The target is a post-transcriptional regulator from Vagococcus carniphilus, or possibly one domain of it: MTKISRTKRWLLKSVVKDWLNNLASNGYQGVTENDVWEYLCEYRWKKSSPETIALIKEDIEKMTPNEFFDYQQMKAMMTNDCQNIDDLM

The starting binder is a nanobody: QVQLQESGGGLVQAGGSLRLTCALSERTSGILELGWFRQPPGKEREFVASLATRSTIKHYTDSVKGRFTISRDNAENTLYLQMNSLKTEDTAVYYCAAAKRLAFSDIGKYDYWGQGTQVTVSS

This is the structural model for those sequences.
């Protein structure tokens, strides 16, 4: 699990917002900045993150909705296995 | 094996509102997404809206954004579609559907289907 400093998150806030705005323009709602940072830090950059702000920005800009949603599905299946009552239908 | 049953369809004038209800037979741990589809007269079944069951993520087709709202009530095991500002092109049989994976607009990923409820919007 890779951790990103608060300073880096602050500097990259607009890049993440732009990525989310594009997702919203395609009809998706309810995805937050924290969802994106969770995906980046706990999955995409699990072993290591890009070394510089410029490289991090480039990687976020290359991230596809499919990659992000594949992670969301994996997370949902793992939580379902823990039998959280709020997640049962 | 989840059973789905739609209700709330009917005849409504353009500009009006209607709320569709989909009752699910039981909770299942395997359902990750719920959705509404519709089949206009003489056309293929098309996506309307979907809701992820394990997050706040929702997805709408462009023609209904701002007019339709998908929601659910876990306590009553019920999915809703609130349809406002209805147009004659919204006339269709509406189906609710459930998927064991995130499906969004991908009709082929929905595993369980209701029998449909007719919505007719008159001018």
């Amino acid at each position: 699990m890779t951790k990103i400093s608060r300073t880096k998150r602050w500097l990259l806030k607009s890049v993440v917002k732009d990525w989310l705005n594009n997702l919203a323009s395609n009809g998706y709602q309810g995805v937050t900045e924290n969802d994106v940072w969770e995906y980046l830090c706990e999955y995409r950059w699990k072993k290591s993150s890009p070394e510089t702000i410029a490289l991090i920005k480039e990687d976020i800009e290359k991230m596809t909705p499919n990659e992000f949603f594949d992670y969301q599905q994996m997370k949902a299946m793992m939580t379902n296995d823990c039998q959280n009552i709020d997640d049962l239908m | 094996q989840v059973q789905l049953q739609e209700s709330g369809g009917g005849l409504v004038q353009a500009g009006g509102s209607l709320r569709l209800t989909c009752a699910l037979s039981e909770r299942t741990s395997g359902i990750l997404e719920l959705g509404w589809f519709r089949q206009p007269p003489g056309k293929e079944r098309e996506f309307v809206a979907s809701l992820a069951t394990r997050s706040t993520i929702k997805h709408y087709t462009d023609s209904v954004k701002g007019r339709f709202t998908i929601s659910r009530d876990n306590a009553e095991n019920t999915l809703y579609l609130q349809m406002n500002s209805l147009k004659t092109e919204d006339t269709a049989v509406y189906y609710c559907a459930a998927a064991k994976r995130l499906a969004f607009s991908d009709i082929g990923k929905y595993d369980y289907w209701g029998q449909g409820t007719q919505v007719t919007v008159s001018s």

Residues are numbered sequentially along each chain, not by an antibody scheme. All structures and outcomes here come from computation rather than experiment.

The site combines a target loop, Gly27 to Val31, with a helical surface that includes Phe69, Gln72, Gln73, Ala76 and Asn80. The binder's CDR2 runs along the loop, with hydrogen bonds from Thr56, Lys58 and the adjoining framework residue Tyr60, while its Arg54 reaches the helical surface. Binder Leu32 in CDR1 and Leu102 and Phe104 in CDR3 add packing. This design is the first baseline.

## Variant 1: R54L and T56P

There is reason to expect that R54L with T56P makes binding much weaker. In the baseline, binder Arg54 hydrogen-bonds to target Asn80 and the Ala76 backbone, and binder Thr56 to the target's Gly30 backbone. Neither new side chain can form such bonds, and proline also restricts the loop. The variant has no reliable pose, so these explanations remain inferences.

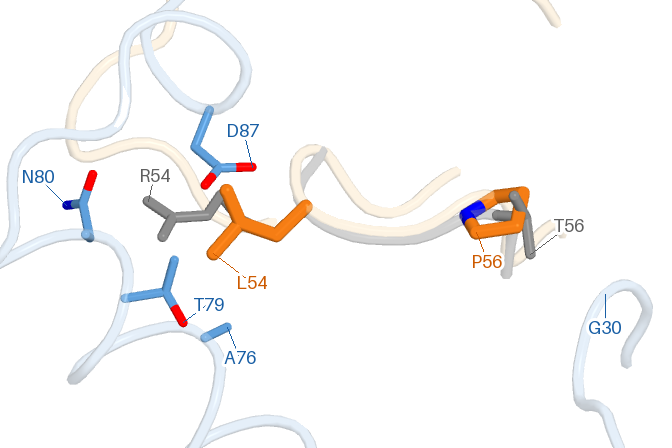
R54L and T56P, overlaid on the earlier pose near target Gly30, Ala76 and Asn80, with old side chains gray, new ones orange and target residues blue. Throughout, dashed lines are the polar contacts of just the one model drawn; a bond that most other predictions lack is treated as absent in the text.

## Variant 2: R27W and T56S

R27W with T56S is likely detrimental to binding. Binder Arg27, in CDR1, lies against target Met89 and shares a backbone hydrogen bond with it. Tryptophan is bulkier and uncharged, while serine keeps the hydroxyl of binder Thr56. The complex cannot be modelled with confidence, and the cause stays open.

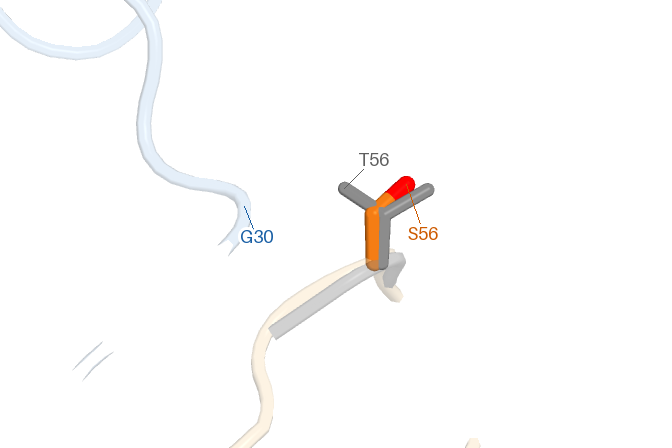
T56S beside target Gly30.

## Variant 3: I57F and K58I

I57F with K58I may leave the binder about as potent as the baseline. Binder Ile57 touches target Val31 and Phe69, and the larger phenylalanine also reaches Gly30, Asp35 and Gln72. Binder Ile58 keeps the main-chain bond to target Gln29. The wider contact brings no net gain, so the baseline stands.

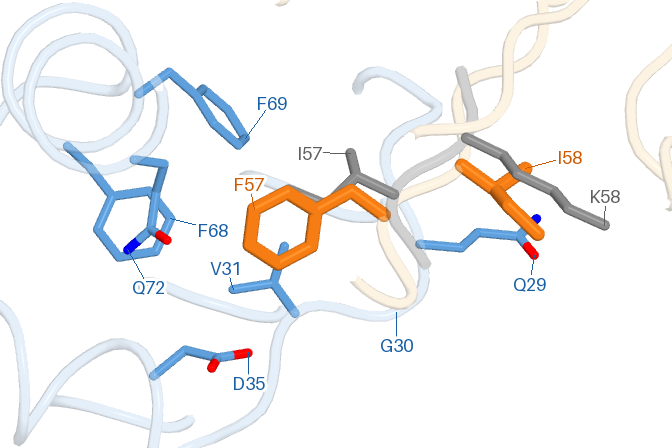
I57F and K58I among target Gln29, Val31, Phe69 and Gln72.

## Variant 4: L34I

The thing to know about L34I is that it strengthens the predicted interaction. Neither side chain at this CDR1 position makes lasting contact with the target, although binder Arg54 gains a hydrogen bond to target Gln83. The effect may be indirect, with isoleucine's different branching adjusting how the loops sit. This variant becomes the baseline.

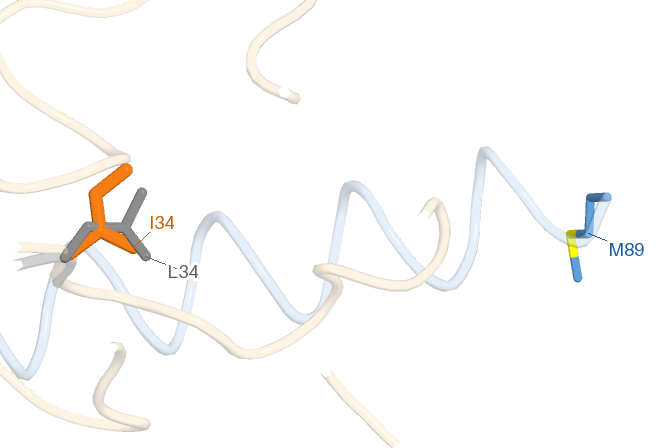
L34I shown with target Met89.

## Variant 5: T56R and K58Y

There is reason to expect that T56R with K58Y makes binding stronger. Binder Arg56 gives up threonine's hydrogen bond and only grazes target Gln29 and Gly30. Binder Tyr58 keeps the backbone bond to target Gln29 and adds packing against it, which suits a flat ring.

The pose moves: binder Leu32 meets target Met77, binder Ser55 bonds to target Gln72, and binder Arg72 touches target Met89. Credit cannot be divided between the substitutions, and both enter the baseline.

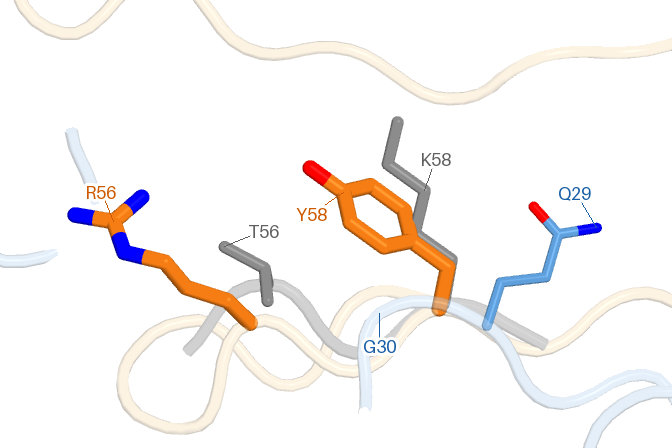
T56R and K58Y beside target Gln29 and Gly30.

## Variant 6: I34L and I57F

I34L with I57F is likely highly detrimental to binding. The first undoes an earlier gain, and the second extends binder position 57 to target Gly30 and Gln72. In a shifted pose, binder Ser55 loses its bond to target Gln72, and binder Tyr60 lets go of target Gly27 and Gln29. New contacts, including a salt bridge from binder Arg56 to target Asp35, evidently do not compensate.

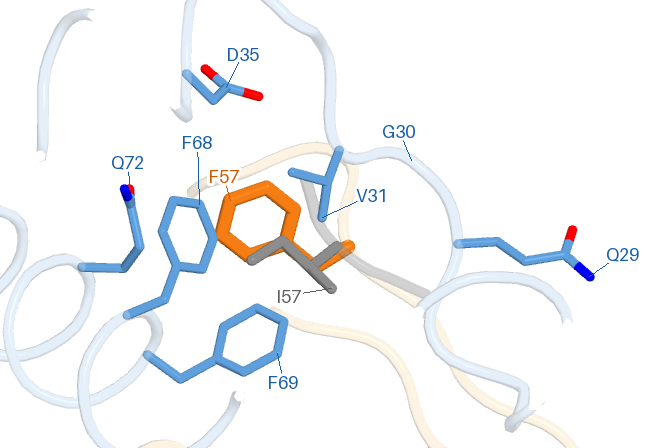
I57F near target Gly30, Val31, Phe69 and Gln72.

## Variant 7: I57F

I57F alone may render the binder far less potent. The ring adds target Gly30, Phe68 and Gln72 to isoleucine's contacts, but binder Ser55 and Tyr60 again lose their hydrogen bonds. With its present neighbors, the larger side chain may prevent CDR2 from seating well. Ile57 stays in the baseline.

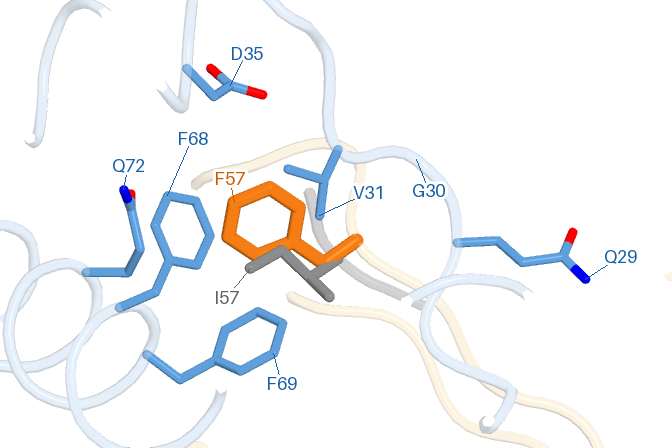
I57F with target Val31, Phe68, Phe69 and Gln72.

## Variant 8: I57F and A103P

The thing to know about I57F with A103P is that it greatly weakens the predicted interaction. Binder Ala103 has no stable contact, but it lies between the contacting Leu102 and Phe104, where proline could distort CDR3. No dependable pose emerges, and since I57F alone already fares badly, proline's share is unknown.

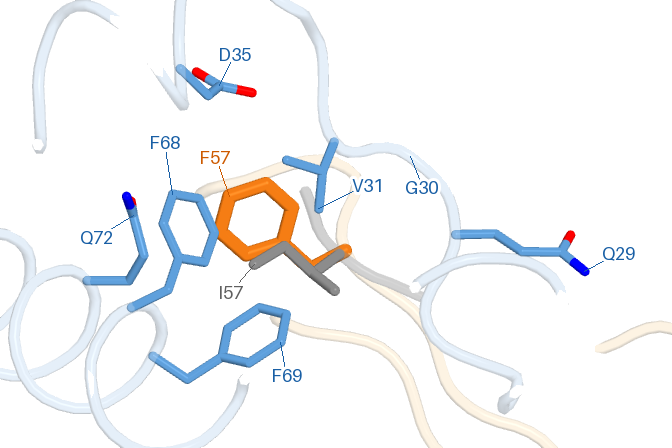
I57F shown with target Gly30, Val31 and Phe69.

## Variant 9: T28I and Y58W

There is reason to expect that T28I with Y58W makes binding much weaker. Binder Thr28 only brushes target Asn84, and isoleucine finds no regular partner. Binder Trp58 adds a hydrogen bond to target Gln29 and packing on Gly30, but binder Arg54, Ser55 and Arg72 each lose a contact. The bigger ring may disturb the overall fit, though T28I could also be responsible.

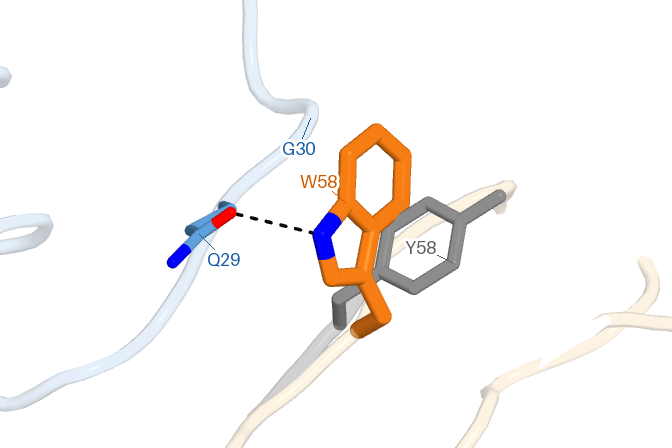
Y58W beside target Gln29 and Gly30.

## Variant 10: I57F and H59M

I57F with H59M is likely beneficial for binding. Binder Phe57 covers target Gly30, Val31, Phe69 and Gln72. Binder Met59 still rests on target Gly27 and Tyr28, without histidine's hydrogen bond to the Gly27 backbone, and the pose shifts.

Only H59M separates this from variant 7, so it makes the difference when Phe57 is present. The same Ser55 and Tyr60 bonds disappear from the binder, so their loss alone cannot explain the earlier result. Flexible methionine perhaps lets CDR2 settle around the ring. Both substitutions join the baseline.

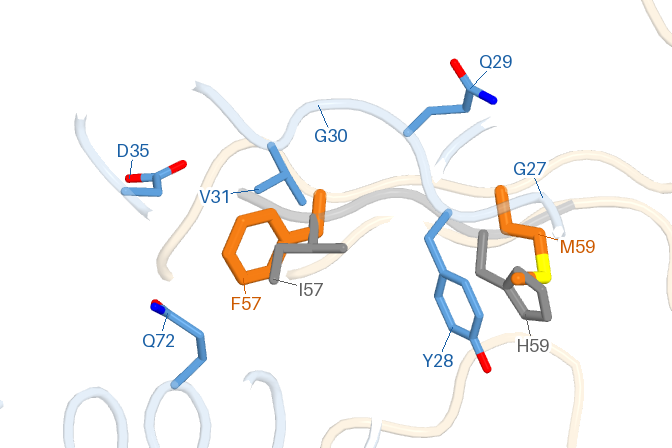
I57F and H59M along target Gly27 to Val31, with Gln72.

## Variant 11: R27Y

R27Y may leave the binder about equally potent. In the current pose, neither arginine nor tyrosine at binder position 27 holds a contact with the target, which plausibly explains the indifference. The baseline keeps Arg27.

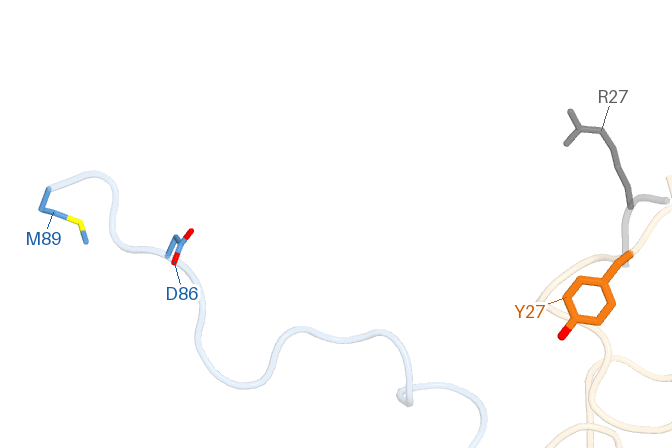
R27Y shown with target Asp86 and Met89.

## Variant 12: R54Y and F104Y

The thing to know about R54Y with F104Y is that it sharply weakens the predicted interaction. Binder Tyr54 touches target Ala76 and Met77 but loses arginine's hold on Asn80. Binder Tyr104 keeps target Tyr28 while trading Phe69 for Asn26, perhaps because a hydroxyl suits the aromatic patch poorly. The pose changes, and binder Leu102 loses its backbone bond to target Gln73. Either substitution could be the cause.

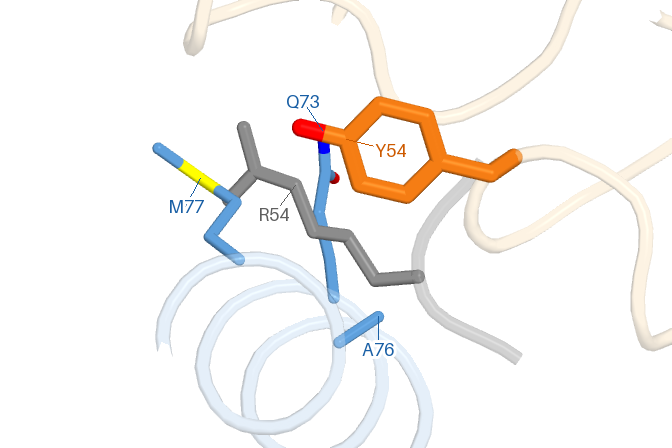
R54Y near target Gln73, Ala76 and Met77, with the old binder laid onto the new pose.

## Variant 13: R54S and L102D

There is reason to expect that R54S with L102D makes binding much weaker. Binder Ser54 no longer reaches target Asn80 and scarcely meets Ala76. Binder Asp102 retains the backbone bond to target Gln73 but loses leucine's packing against Gln72 and Gln73. Shortening both side chains probably costs more than the shifted pose recovers through a salt bridge from binder Arg56 to target Asp35.

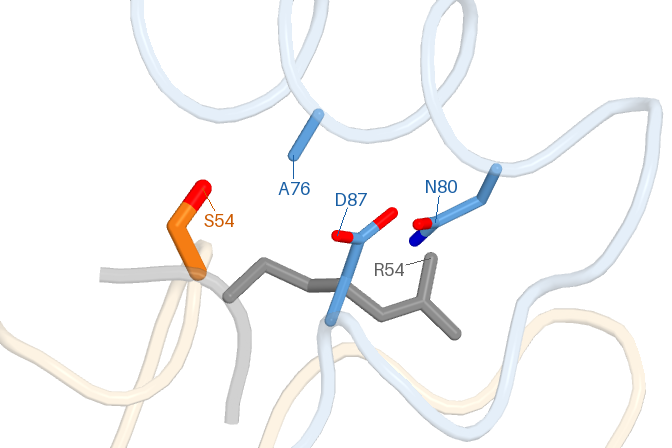
R54S with target Ala76, Asn80 and Asp87.

## Variant 14: S29L and Y58K

S29L with Y58K is likely very detrimental to binding. Binder Leu29 lies against target Asp87, which serine only skims, placing a nonpolar group beside a charge. Binder Lys58 preserves the backbone bond to target Gln29 but loses the ring's packing on Gln29 and Gly30. The pose moves, and both changes may contribute.

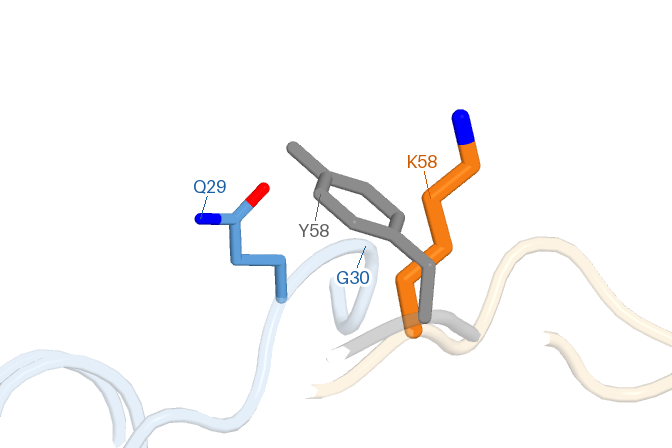
Y58K beside target Gln29 and Gly30.

## Variant 15: Y58I and I107L

Y58I with I107L may render the binder far less potent. Binder position 107, in CDR3, makes no persistent contact with either side chain. Binder Ile58, like lysine, keeps only the backbone bond, and binder Tyr60 returns to target Gly27 and Gln29 without making up the loss. The missing ring is the likelier cause, although it is not tested alone.

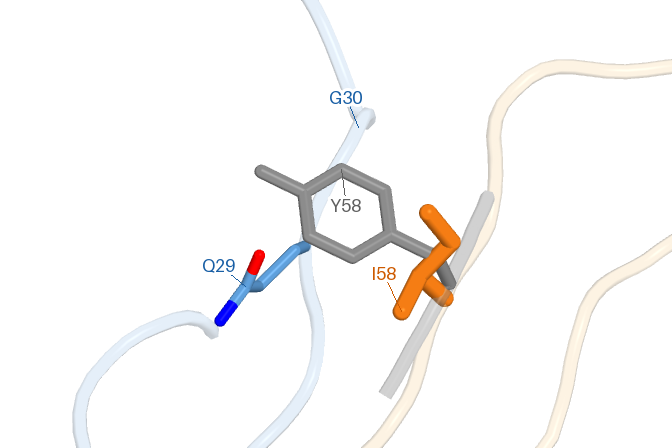
Y58I beside target Gln29 and Gly30.

## Variant 16: S29N and R54K

The thing to know about S29N with R54K is that it leaves the predicted interaction essentially unchanged. Binder Asn29 picks up target Asn84. Binder Lys54 keeps the packing on target Ala76 and the hydrogen bond to Asn80, suggesting that another long, positive side chain can replace arginine. The baseline stands.

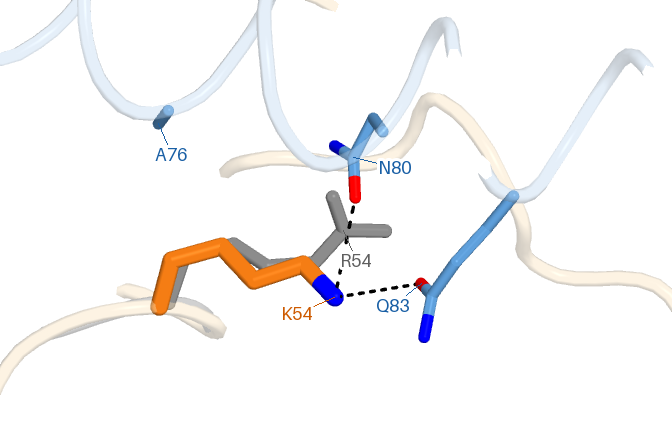
R54K with target Ala76, Asn80 and Gln83.

## Variant 17: R54Y and F57M

There is reason to expect that R54Y with F57M makes binding much weaker. Binder Tyr54 reproduces arginine's contacts with target Ala76 and Asn80, but carries no charge. Binder Met57 loses target Gly30, and binder Leu102 comes away from target Gln72. These small contact changes hardly explain so large a drop, so charge or ring shape may matter.

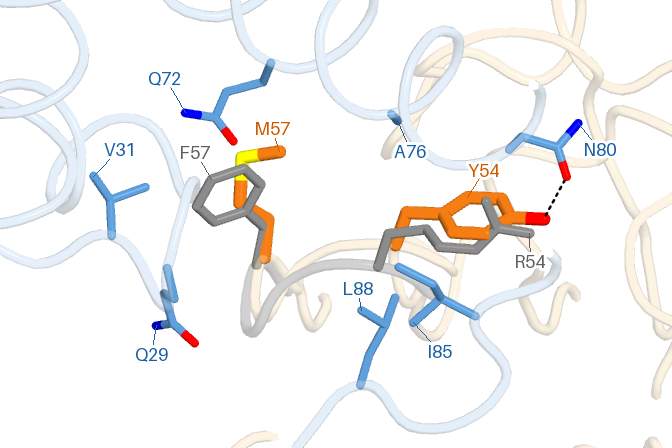
R54Y and F57M among target Val31, Gln72, Ala76 and Asn80.

## Variant 18: R54K and Y58F

R54K with Y58F is likely neutral for binding. Binder Phe58 keeps all of tyrosine's contacts with target Gln29 and Gly30, so the hydroxyl seems dispensable. Binder Lys54 touches target Ala76 but here lacks the bond to Asn80, hinting that charge and reach matter more than that bond. Neither substitution is adopted.

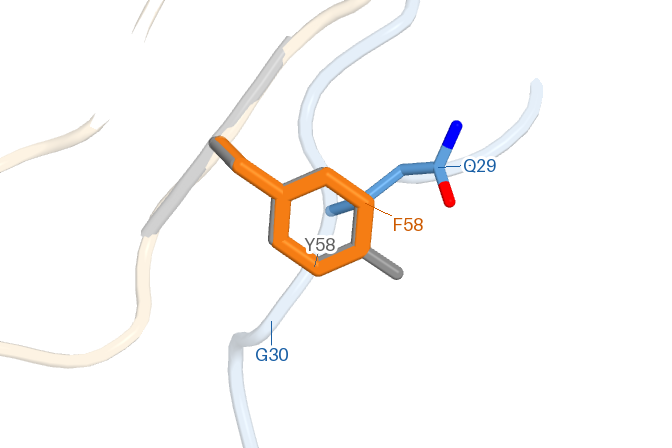
Y58F beside target Gln29 and Gly30.

## What the predictions favor

The best design is variant 10, which carries L34I, T56R, I57F, K58Y and H59M. It has a confidently modelled interface and is predicted to bind far better than the start.

Its sequence is: QVQLQESGGGLVQAGGSLRLTCALSERTSGILEIGWFRQPPGKEREFVASLATRSRFYMYTDSVKGRFTISRDNAENTLYLQMNSLKTEDTAVYYCAAAKRLAFSDIGKYDYWGQGTQVTVSS

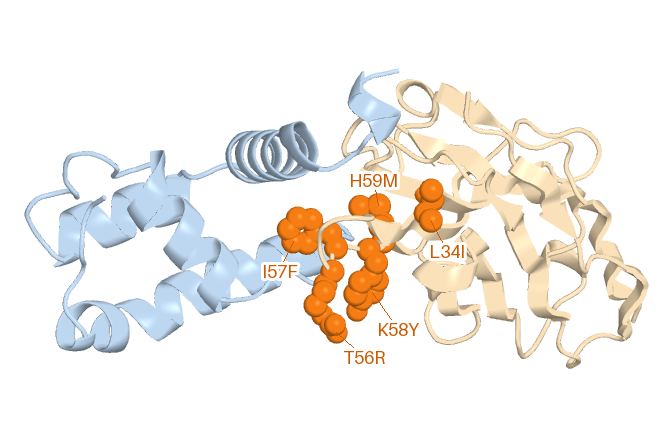
The final complex, with the target pale blue, the binder pale orange and the side chains that differ from the start as orange spheres.

The predictions favor a CDR2 that lies closely along the target's Gly27 to Val31 loop. Binder position 58 supplies a backbone bond to target Gln29 and does best with a single aromatic ring, tyrosine or phenylalanine. Binder position 57 needs a hydrophobic side chain against target Val31 and Phe69, with phenylalanine paying off only alongside Met59, which covers target Gly27 and Tyr28.

On the helical surface, the models favor arginine or lysine at binder position 54, facing target Ala76 and Asn80. The best design also keeps three nonpolar binder residues on the target: Leu32 on Ala76 and Met77, Leu102 on Gln72 and Gln73, and Phe104 on Tyr28 and Phe69. Isoleucine at binder position 34 appears to help indirectly.

The changes to avoid in the binder are uncharged residues at 54, tryptophan or loss of the ring at 58, added polarity at 102 or 104, and proline at 56 or 103. Each appears only in a paired substitution, so these warnings are tentative.